The target is a eukaryotic cytochrome b5 heme-binding domain-containing protein.

Target sequence: MATELTAAQLRAYDGTDPSKPIYVSIRGKVYDVTSGRSFYGPGGAYAIFAGREASRALGKMSKDEADVSGDLSGLTEKELGVLADWETKFQAKYPIVARLTDA

Starting minibinder: SHYEGVSPEDRERVKELLAELPGVPKAELVAEYGEEELERRVYEHLRKMSPKGRKAAVREYMSLDNIDMAILLNKVIERLEAEEAAAQ

A model of the two together, with the target as the first chain:
Amino acid sequence: MATELTAAQLRAYDGTDPSKPIYVSIRGKVYDVTSGRSFYGPGGAYAIFAGREASRALGKMSKDEADVSGDLSGLTEKELGVLADWETKFQAKYPIVARLTDA
Amino acid sequence: SHYEGVSPEDRERVKELLAELPGVPKAELVAEYGEEELERRVYEHLRKMSPKGRKAAVREYMSLDNIDMAILLNKVIERLEAEEAAAQ
Repeated sequence: MATELTAAQLRAYDGTDPSKPIYVSIRGKVYDVTSGRSFYGPGGAYAIFAGREASRALGKMSKDEADVSGDLSGLTEKELGVLADWETKFQAKYPIVARLTDA
Repeated sequence: SHYEGVSPEDRERVKELLAELPGVPKAELVAEYGEEELERRVYEHLRKMSPKGRKAAVREYMSLDNIDMAILLNKVIERLEAEEAAAQ
């Protein structure tokens, strides 16, 4: 069974349905962040990332809505390094459960 | 976190930072100090560190899943780098 999601399907895992896990995608790898629901669930400090691809925002160290995307164009080498650091921390903390089809 | 290449002095400075500004949600620190004073305290800690020490500090907040504090530290590091470049 393929464990792939489209961006549209990913949005169903934004924490608003308590019967579903909470997912965040980074560079097309979908992490199950349900254990962090105090942060990623509705009203949490990082709820903006729930059900979404967060790569640009994490690399840029931004919570701007416009940066919540997979668009890495214009990121500097330093910002790509920051993104890699975030990926390492997420991989150490949260299981990868799927990949995005158009990552 | 990885402290590769970080001096013993900078390791202590990171500990001092986390002792004053623990890995609690940033909103709690803002409620205690206000945004400007919180940023000033972050600045005073980071200005004493080498670039490697500053990076280790950011990684400590990342490992605590404290995105907001990591963002604040990064903002202050960029400010310090600009100031230090201008002073050369």

All structures and binding effects described here are computed, not measured.

## Design 1

The starting binder, our first incumbent, receives Lys55→Arg and Arg59→Tyr in helix 4. Lys55 grazes target Asp85, while Arg59 forms a salt bridge with it. The pair seems unfavorable to predicted binding and is dropped. Arg55 takes over the bridge and Tyr59 hydrogen-bonds to target Lys89, apparently an inadequate exchange.

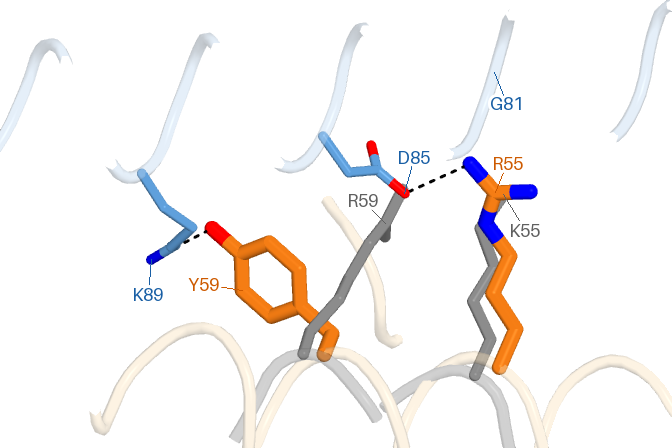
Arg59→Tyr and Lys55→Arg near target Asp85 and Lys89, with old side chains gray, new ones orange and target residues blue. In every panel, a dashed line is a polar contact in that particular model; the text goes by what most predictions agree on, which may be fewer bonds.

## Design 2

Ile71→Leu and Glu78→Arg alter helix 5. Ile71 rests against target Met61 and Lys63, and Glu78 brushes target Lys78. Scoring suggests much poorer binding, so the incumbent stays. The binder cannot be placed reliably. Leucine's different branching may fit badly, or arginine may repel target Lys78.

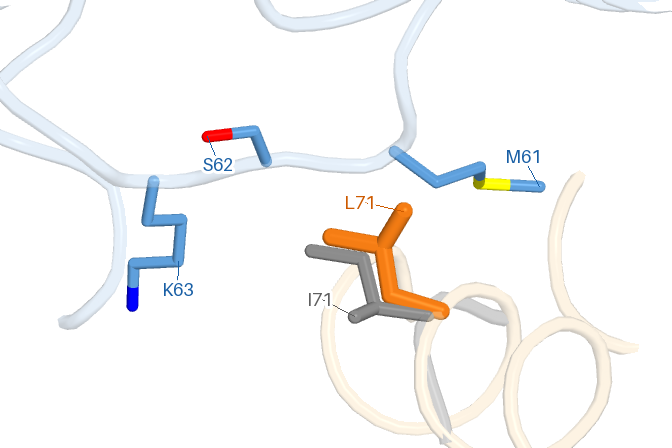
Ile71→Leu, overlaid on the incumbent's pose, beside target Met61, Ser62 and Lys63.

## Design 3

His2→Gln changes a loop and Pro8→Glu changes helix 1, where neither original residue contacts the target consistently. The pair produces tighter predicted binding and is carried forward. Gln2 hydrogen-bonds to target Lys89, as binder Ser63 now does, and binder Asp65 settles against target Tyr94. These contacts may explain the gain, though neither substitution is tested alone.

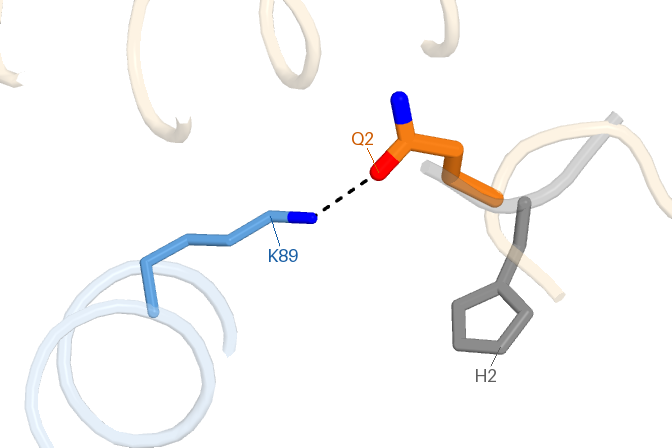
His2→Gln beside target Lys89.

## Design 4

Lys26→Tyr replaces a helix 2 residue with no lasting target contact. When it is applied, binding is expected to strengthen, making this the incumbent. Tyr26 also stays off the target. Binder Asp68 gains a hydrogen bond to target Tyr46, but any link to the substitution is indirect.

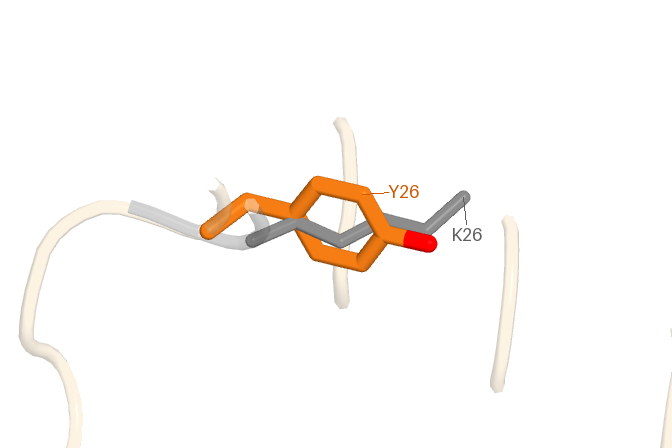
Lys26→Tyr, with no target residue near enough to draw.

## Design 5

Met62→Leu in helix 4 accompanies Ile71→Gln. Met62 lies against target Asp85, Trp86 and Lys89, and Ile71 against target Met61 and Lys63. Given both, the binder is predicted to bind far worse, and neither is kept. No dependable pose emerges. Leucine may lack methionine's flexible reach, while glutamine makes a hydrophobic contact polar.

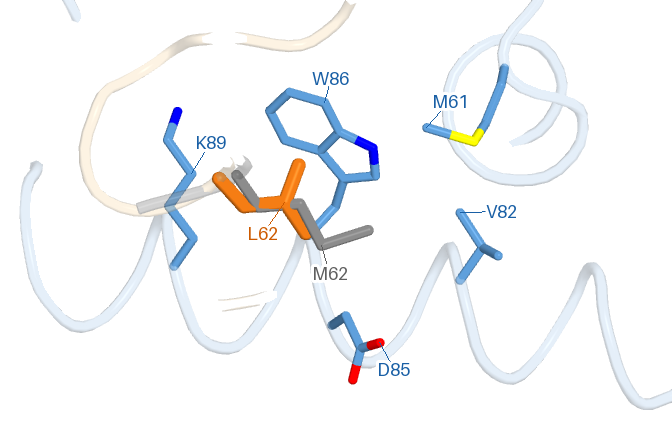
Met62→Leu among target Asp85, Trp86 and Lys89.

## Design 6

Met62→Arg is paired with Ile67→Ser in helix 5. Both original residues touch target Trp86, and Ile67 also meets target Tyr46 and Phe49. Our model estimates that the pair greatly diminishes binding, so the incumbent stands. The binding position becomes uncertain, plausibly because charged or small polar side chains cover these aromatic rings poorly.

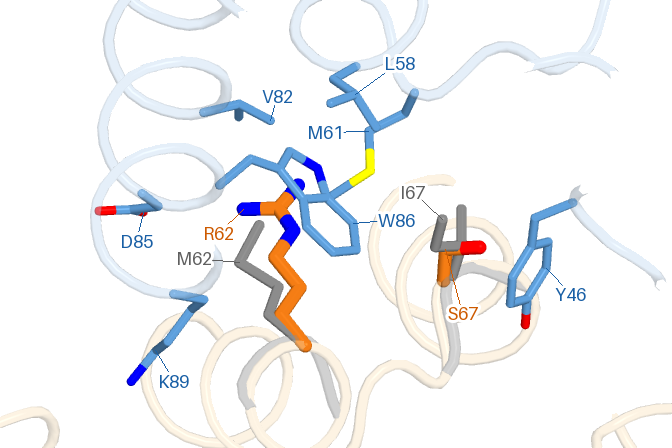
Ile67→Ser and Met62→Arg, overlaid on the incumbent's pose, near target Tyr46, Asp85 and Trp86.

## Design 7

Asp68→Ile replaces a helix 5 residue that hydrogen-bonds to target Tyr46 and pairs with the charge of target Lys63. In the incumbent it seems strongly unfavorable to modelled binding, and it is discarded. Ile68 still touches both partners but cannot form a salt bridge, a likely cost. The hydrogen bond from binder Gln2 to target Lys89 also disappears.

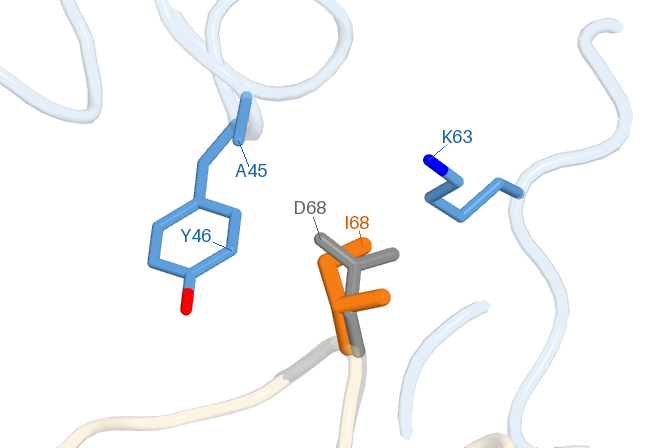
Asp68→Ile beside target Ala45, Tyr46 and Lys63.

## Design 8

Ser63→Gly changes helix 4, and Asp65→Met the following loop. Ser63 hydrogen-bonds to target Lys89. Asp65 makes a salt bridge with target Lys93 and a hydrogen bond with target Tyr94. Scoring suggests better binding, and both substitutions join the incumbent.

Gly63 only skims the target, but Met65 nestles among target Lys89, Phe90, Lys93 and Tyr94 and makes a backbone hydrogen bond with target Tyr46. Aromatic rings and the carbon stems of lysines suit methionine. That packing may outweigh the lost contacts, including those between binder Asp68 and target Tyr46.

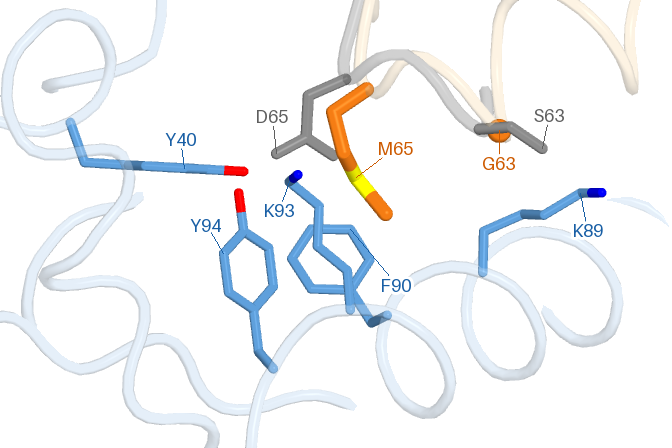
Asp65→Met and Ser63→Gly near target Lys89, Phe90, Lys93 and Tyr94.

## Design 9

Ile67→Lys changes the side chain lying against target Tyr46, Phe49 and Trp86. What it produces is much weaker predicted binding, so isoleucine stays. The model finds no convincing arrangement, probably because burying a charge in this hydrophobic patch is costly.

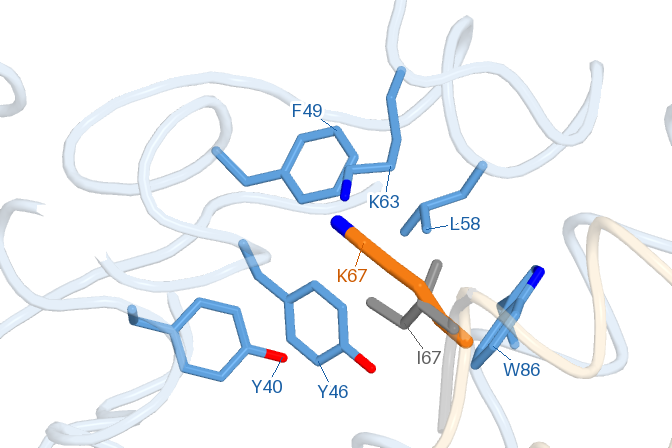
Ile67→Lys, overlaid on the incumbent's pose, among target Tyr46, Phe49 and Trp86.

## Design 10

Ala70→Val enlarges a helix 5 residue touching target Met61 and Trp86. With it, modelled binding weakens sharply, and alanine is retained. Val70 keeps only the tryptophan contact. The space may be too tight for a branched side chain, and valine also favors helices less than alanine does.

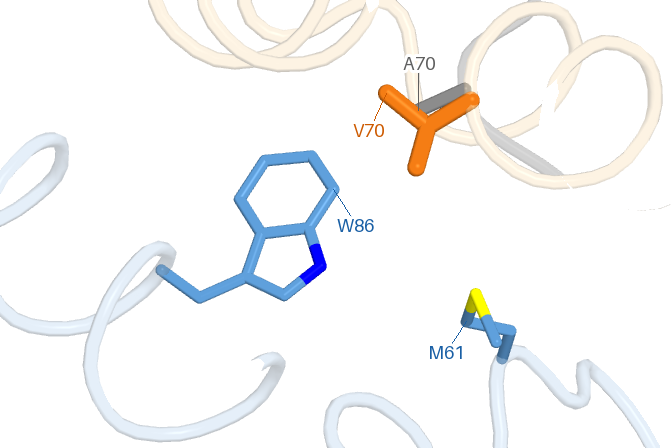
Ala70→Val beside target Met61 and Trp86.

## Design 11

Lys55→Ser and Met65→Ala shorten two side chains. Lys55 scarcely reaches target Asp85, whereas Met65 sits among target Lys89, Phe90, Lys93 and Tyr94. This design is expected to bind far worse and is set aside. Ser55 has no stable contact and Ala65 only glancing ones. Losing methionine's packing is the likelier cause.

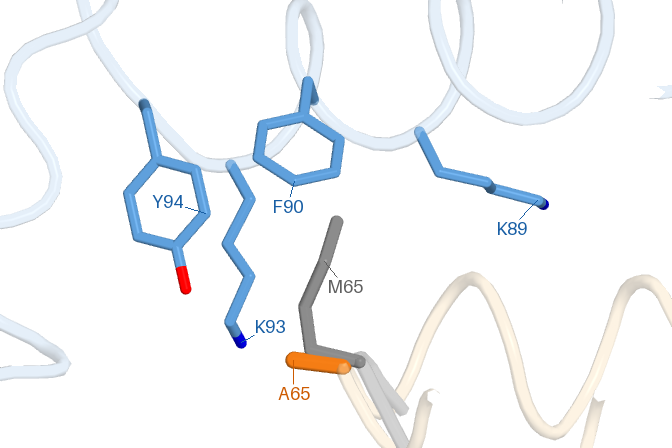
Met65→Ala near target Lys89, Phe90, Lys93 and Tyr94.

## Design 12

Ala70→Ile and Asn74→Met lie a turn apart in helix 5. Both original residues touch target Met61, and Ala70 also meets target Trp86. Our model estimates greatly diminished binding, leaving the incumbent in place. Ile70 keeps its partners, but Met74 makes only faint contact, and binder Glu81 loses its salt bridge to target Lys78. Added bulk may displace the helix.

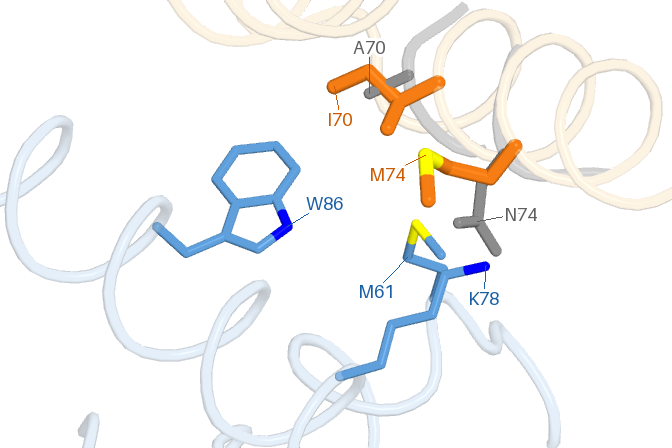
Ala70→Ile and Asn74→Met near target Met61, Lys78 and Trp86.

## Design 13

Met65→Glu and Ile67→Leu alter neighboring contacts: Met65 by target Phe90 and Tyr94, and Ile67 by target Tyr46, Phe49 and Trp86. The pair appears highly unfavorable to computed binding and is not adopted.

Glu65 nevertheless hydrogen-bonds to target Tyr40 and Tyr94 and forms a salt bridge with target Lys93, while Leu67 keeps the aromatic partners. Those polar bonds may not repay the cost of stripping water from glutamate. Leucine could also disturb nearby packing, since binder Ala70 loses contact with target Trp86.

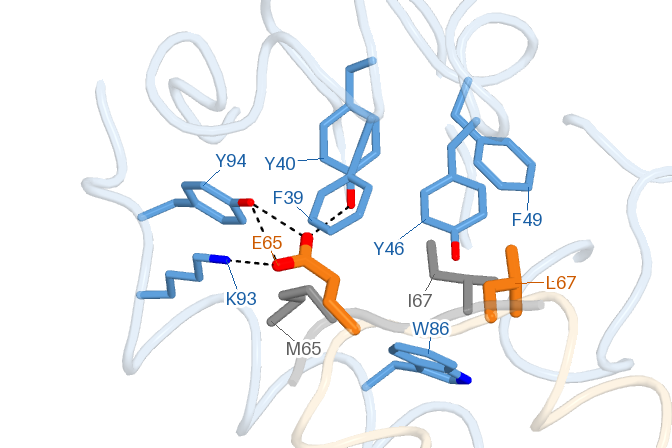
Met65→Glu and Ile67→Leu among target Tyr40, Tyr46, Trp86, Lys93 and Tyr94.

## Design 14

Arg59→Tyr and Glu78→Phe replace, respectively, the salt-bridge partner of target Asp85 and a residue grazing target Lys78. Scoring suggests poorer binding, so the incumbent remains. Tyr59 leans on target Asp85 and Lys89, Phe78 finds no regular partner, and binder Gln2 loses its hydrogen bond. As in design 1, tyrosine may be a poor substitute for arginine's charge.

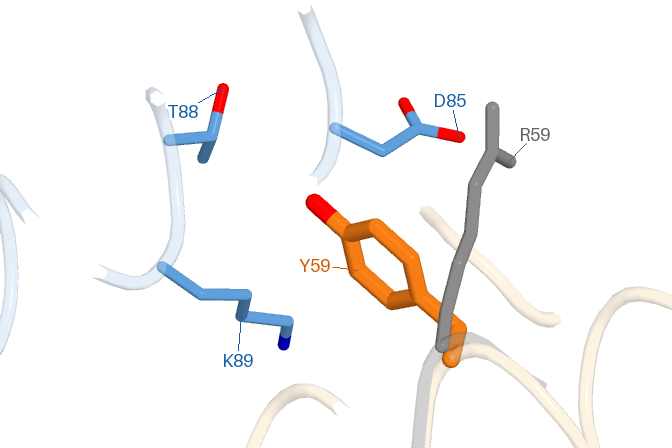
Arg59→Tyr beside target Asp85, Thr88 and Lys89.

## Design 15

Met62→Trp comes with Glu81→Trp in helix 5. Met62 contacts target Asp85, Trp86 and Lys89, and Glu81 pairs with target Lys78. The predicted result is much weaker binding, and both are rejected. No trustworthy complex is obtained. A bulky ring at position 62, the missing charge at 81, or both could be responsible.

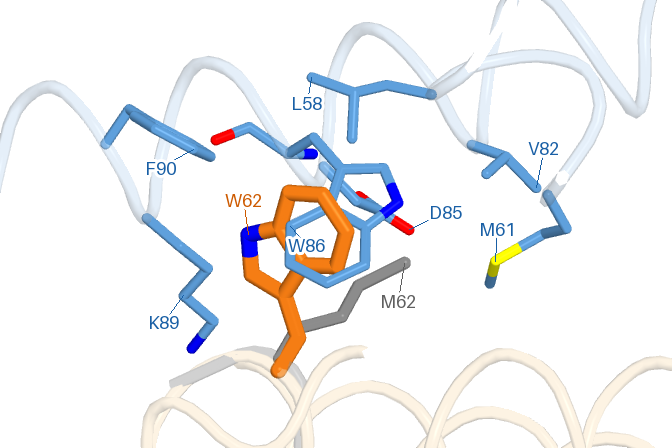
Met62→Trp, overlaid on the incumbent's pose, among target Asp85, Trp86 and Lys89.

## Design 16

Gln2→His and Met65→Asp restore two starting residues. Gln2 hydrogen-bonds to target Lys89, and Met65 occupies the site around target Phe90. With both applied, binding is expected to weaken, so neither is kept. His2 preserves the hydrogen bond, which points toward position 65. Asp65 recovers its polar bonds to target Lys93 and Tyr94 but lacks the phenylalanine contact.

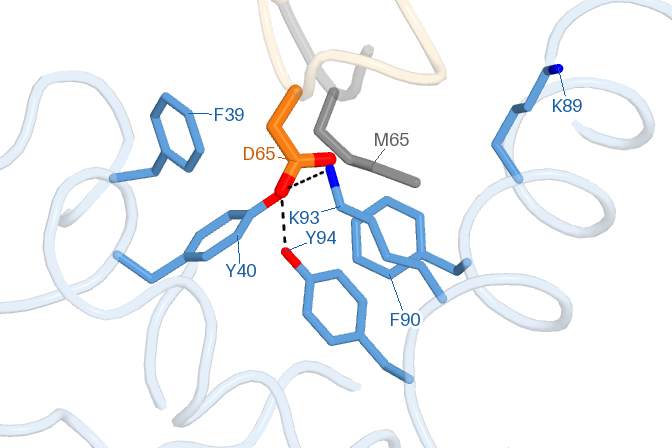
Met65→Asp near target Phe90, Lys93 and Tyr94.

## Design 17

Arg59→Leu and Ile71→Glu change the residues facing target Asp85 and the target's Met61–Lys63 loop, respectively. Given these, the binder is predicted to bind far worse, and the incumbent holds. Leu59 touches target Asp85 and Lys89 without a salt bridge. Glu71 keeps target Met61 but loses target Lys63, despite their opposite charges. Either loss may contribute.

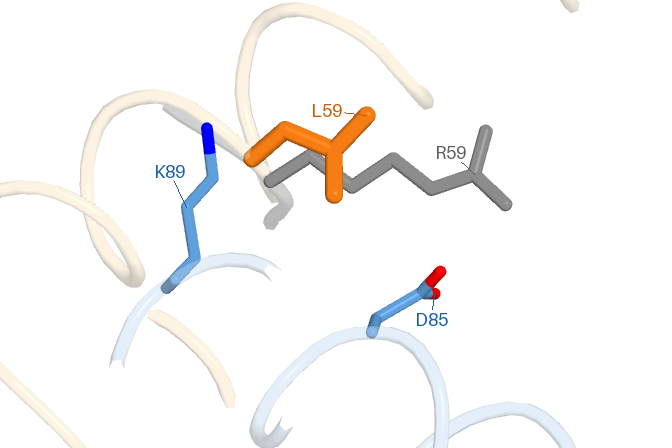
Arg59→Leu beside target Asp85 and Lys89.

## What the predictions favor

Design 8 is the overall best, with far better predicted binding than the start. It carries His2→Gln, Pro8→Glu, Lys26→Tyr, Ser63→Gly and Asp65→Met.

Final sequence: SQYEGVSEEDRERVKELLAELPGVPYAELVAEYGEEELERRVYEHLRKMSPKGRKAAVREYMGLMNIDMAILLNKVIERLEAEEAAAQ

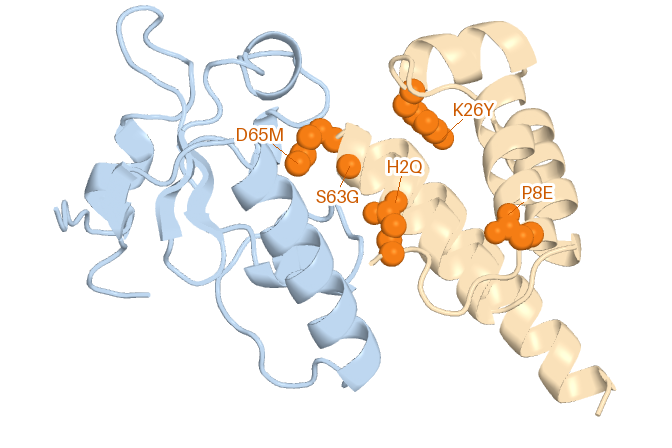
The final complex, with the target pale blue, the binder pale orange and side chains that differ from the start as orange spheres.

The predictions favor a closely fitted hydrophobic center. Binder Ile67 covers target Tyr46, Phe49 and Trp86, with flexible Met62 and small Ala70 from the binder also meeting that tryptophan. Binder Met65 reaches target Phe90 and Tyr94, and binder Ile71 covers target Met61.

Around this center, they favor complementary charges: binder Arg59, Asp68 and Glu81 opposite target Asp85, Lys63 and Lys78, respectively. Single substitutions support binder Ile67, Asp68 and Ala70, as well as Tyr26, whose benefit has no direct contact to explain it. The other preferences rest on paired changes and are less certain.

The predictions argue against putting charge in the center, enlarging position 70, shortening position 65, or trading the outer salt bridges for nonpolar contact. Even leucine should not be assumed a safe replacement for the central isoleucines or methionines.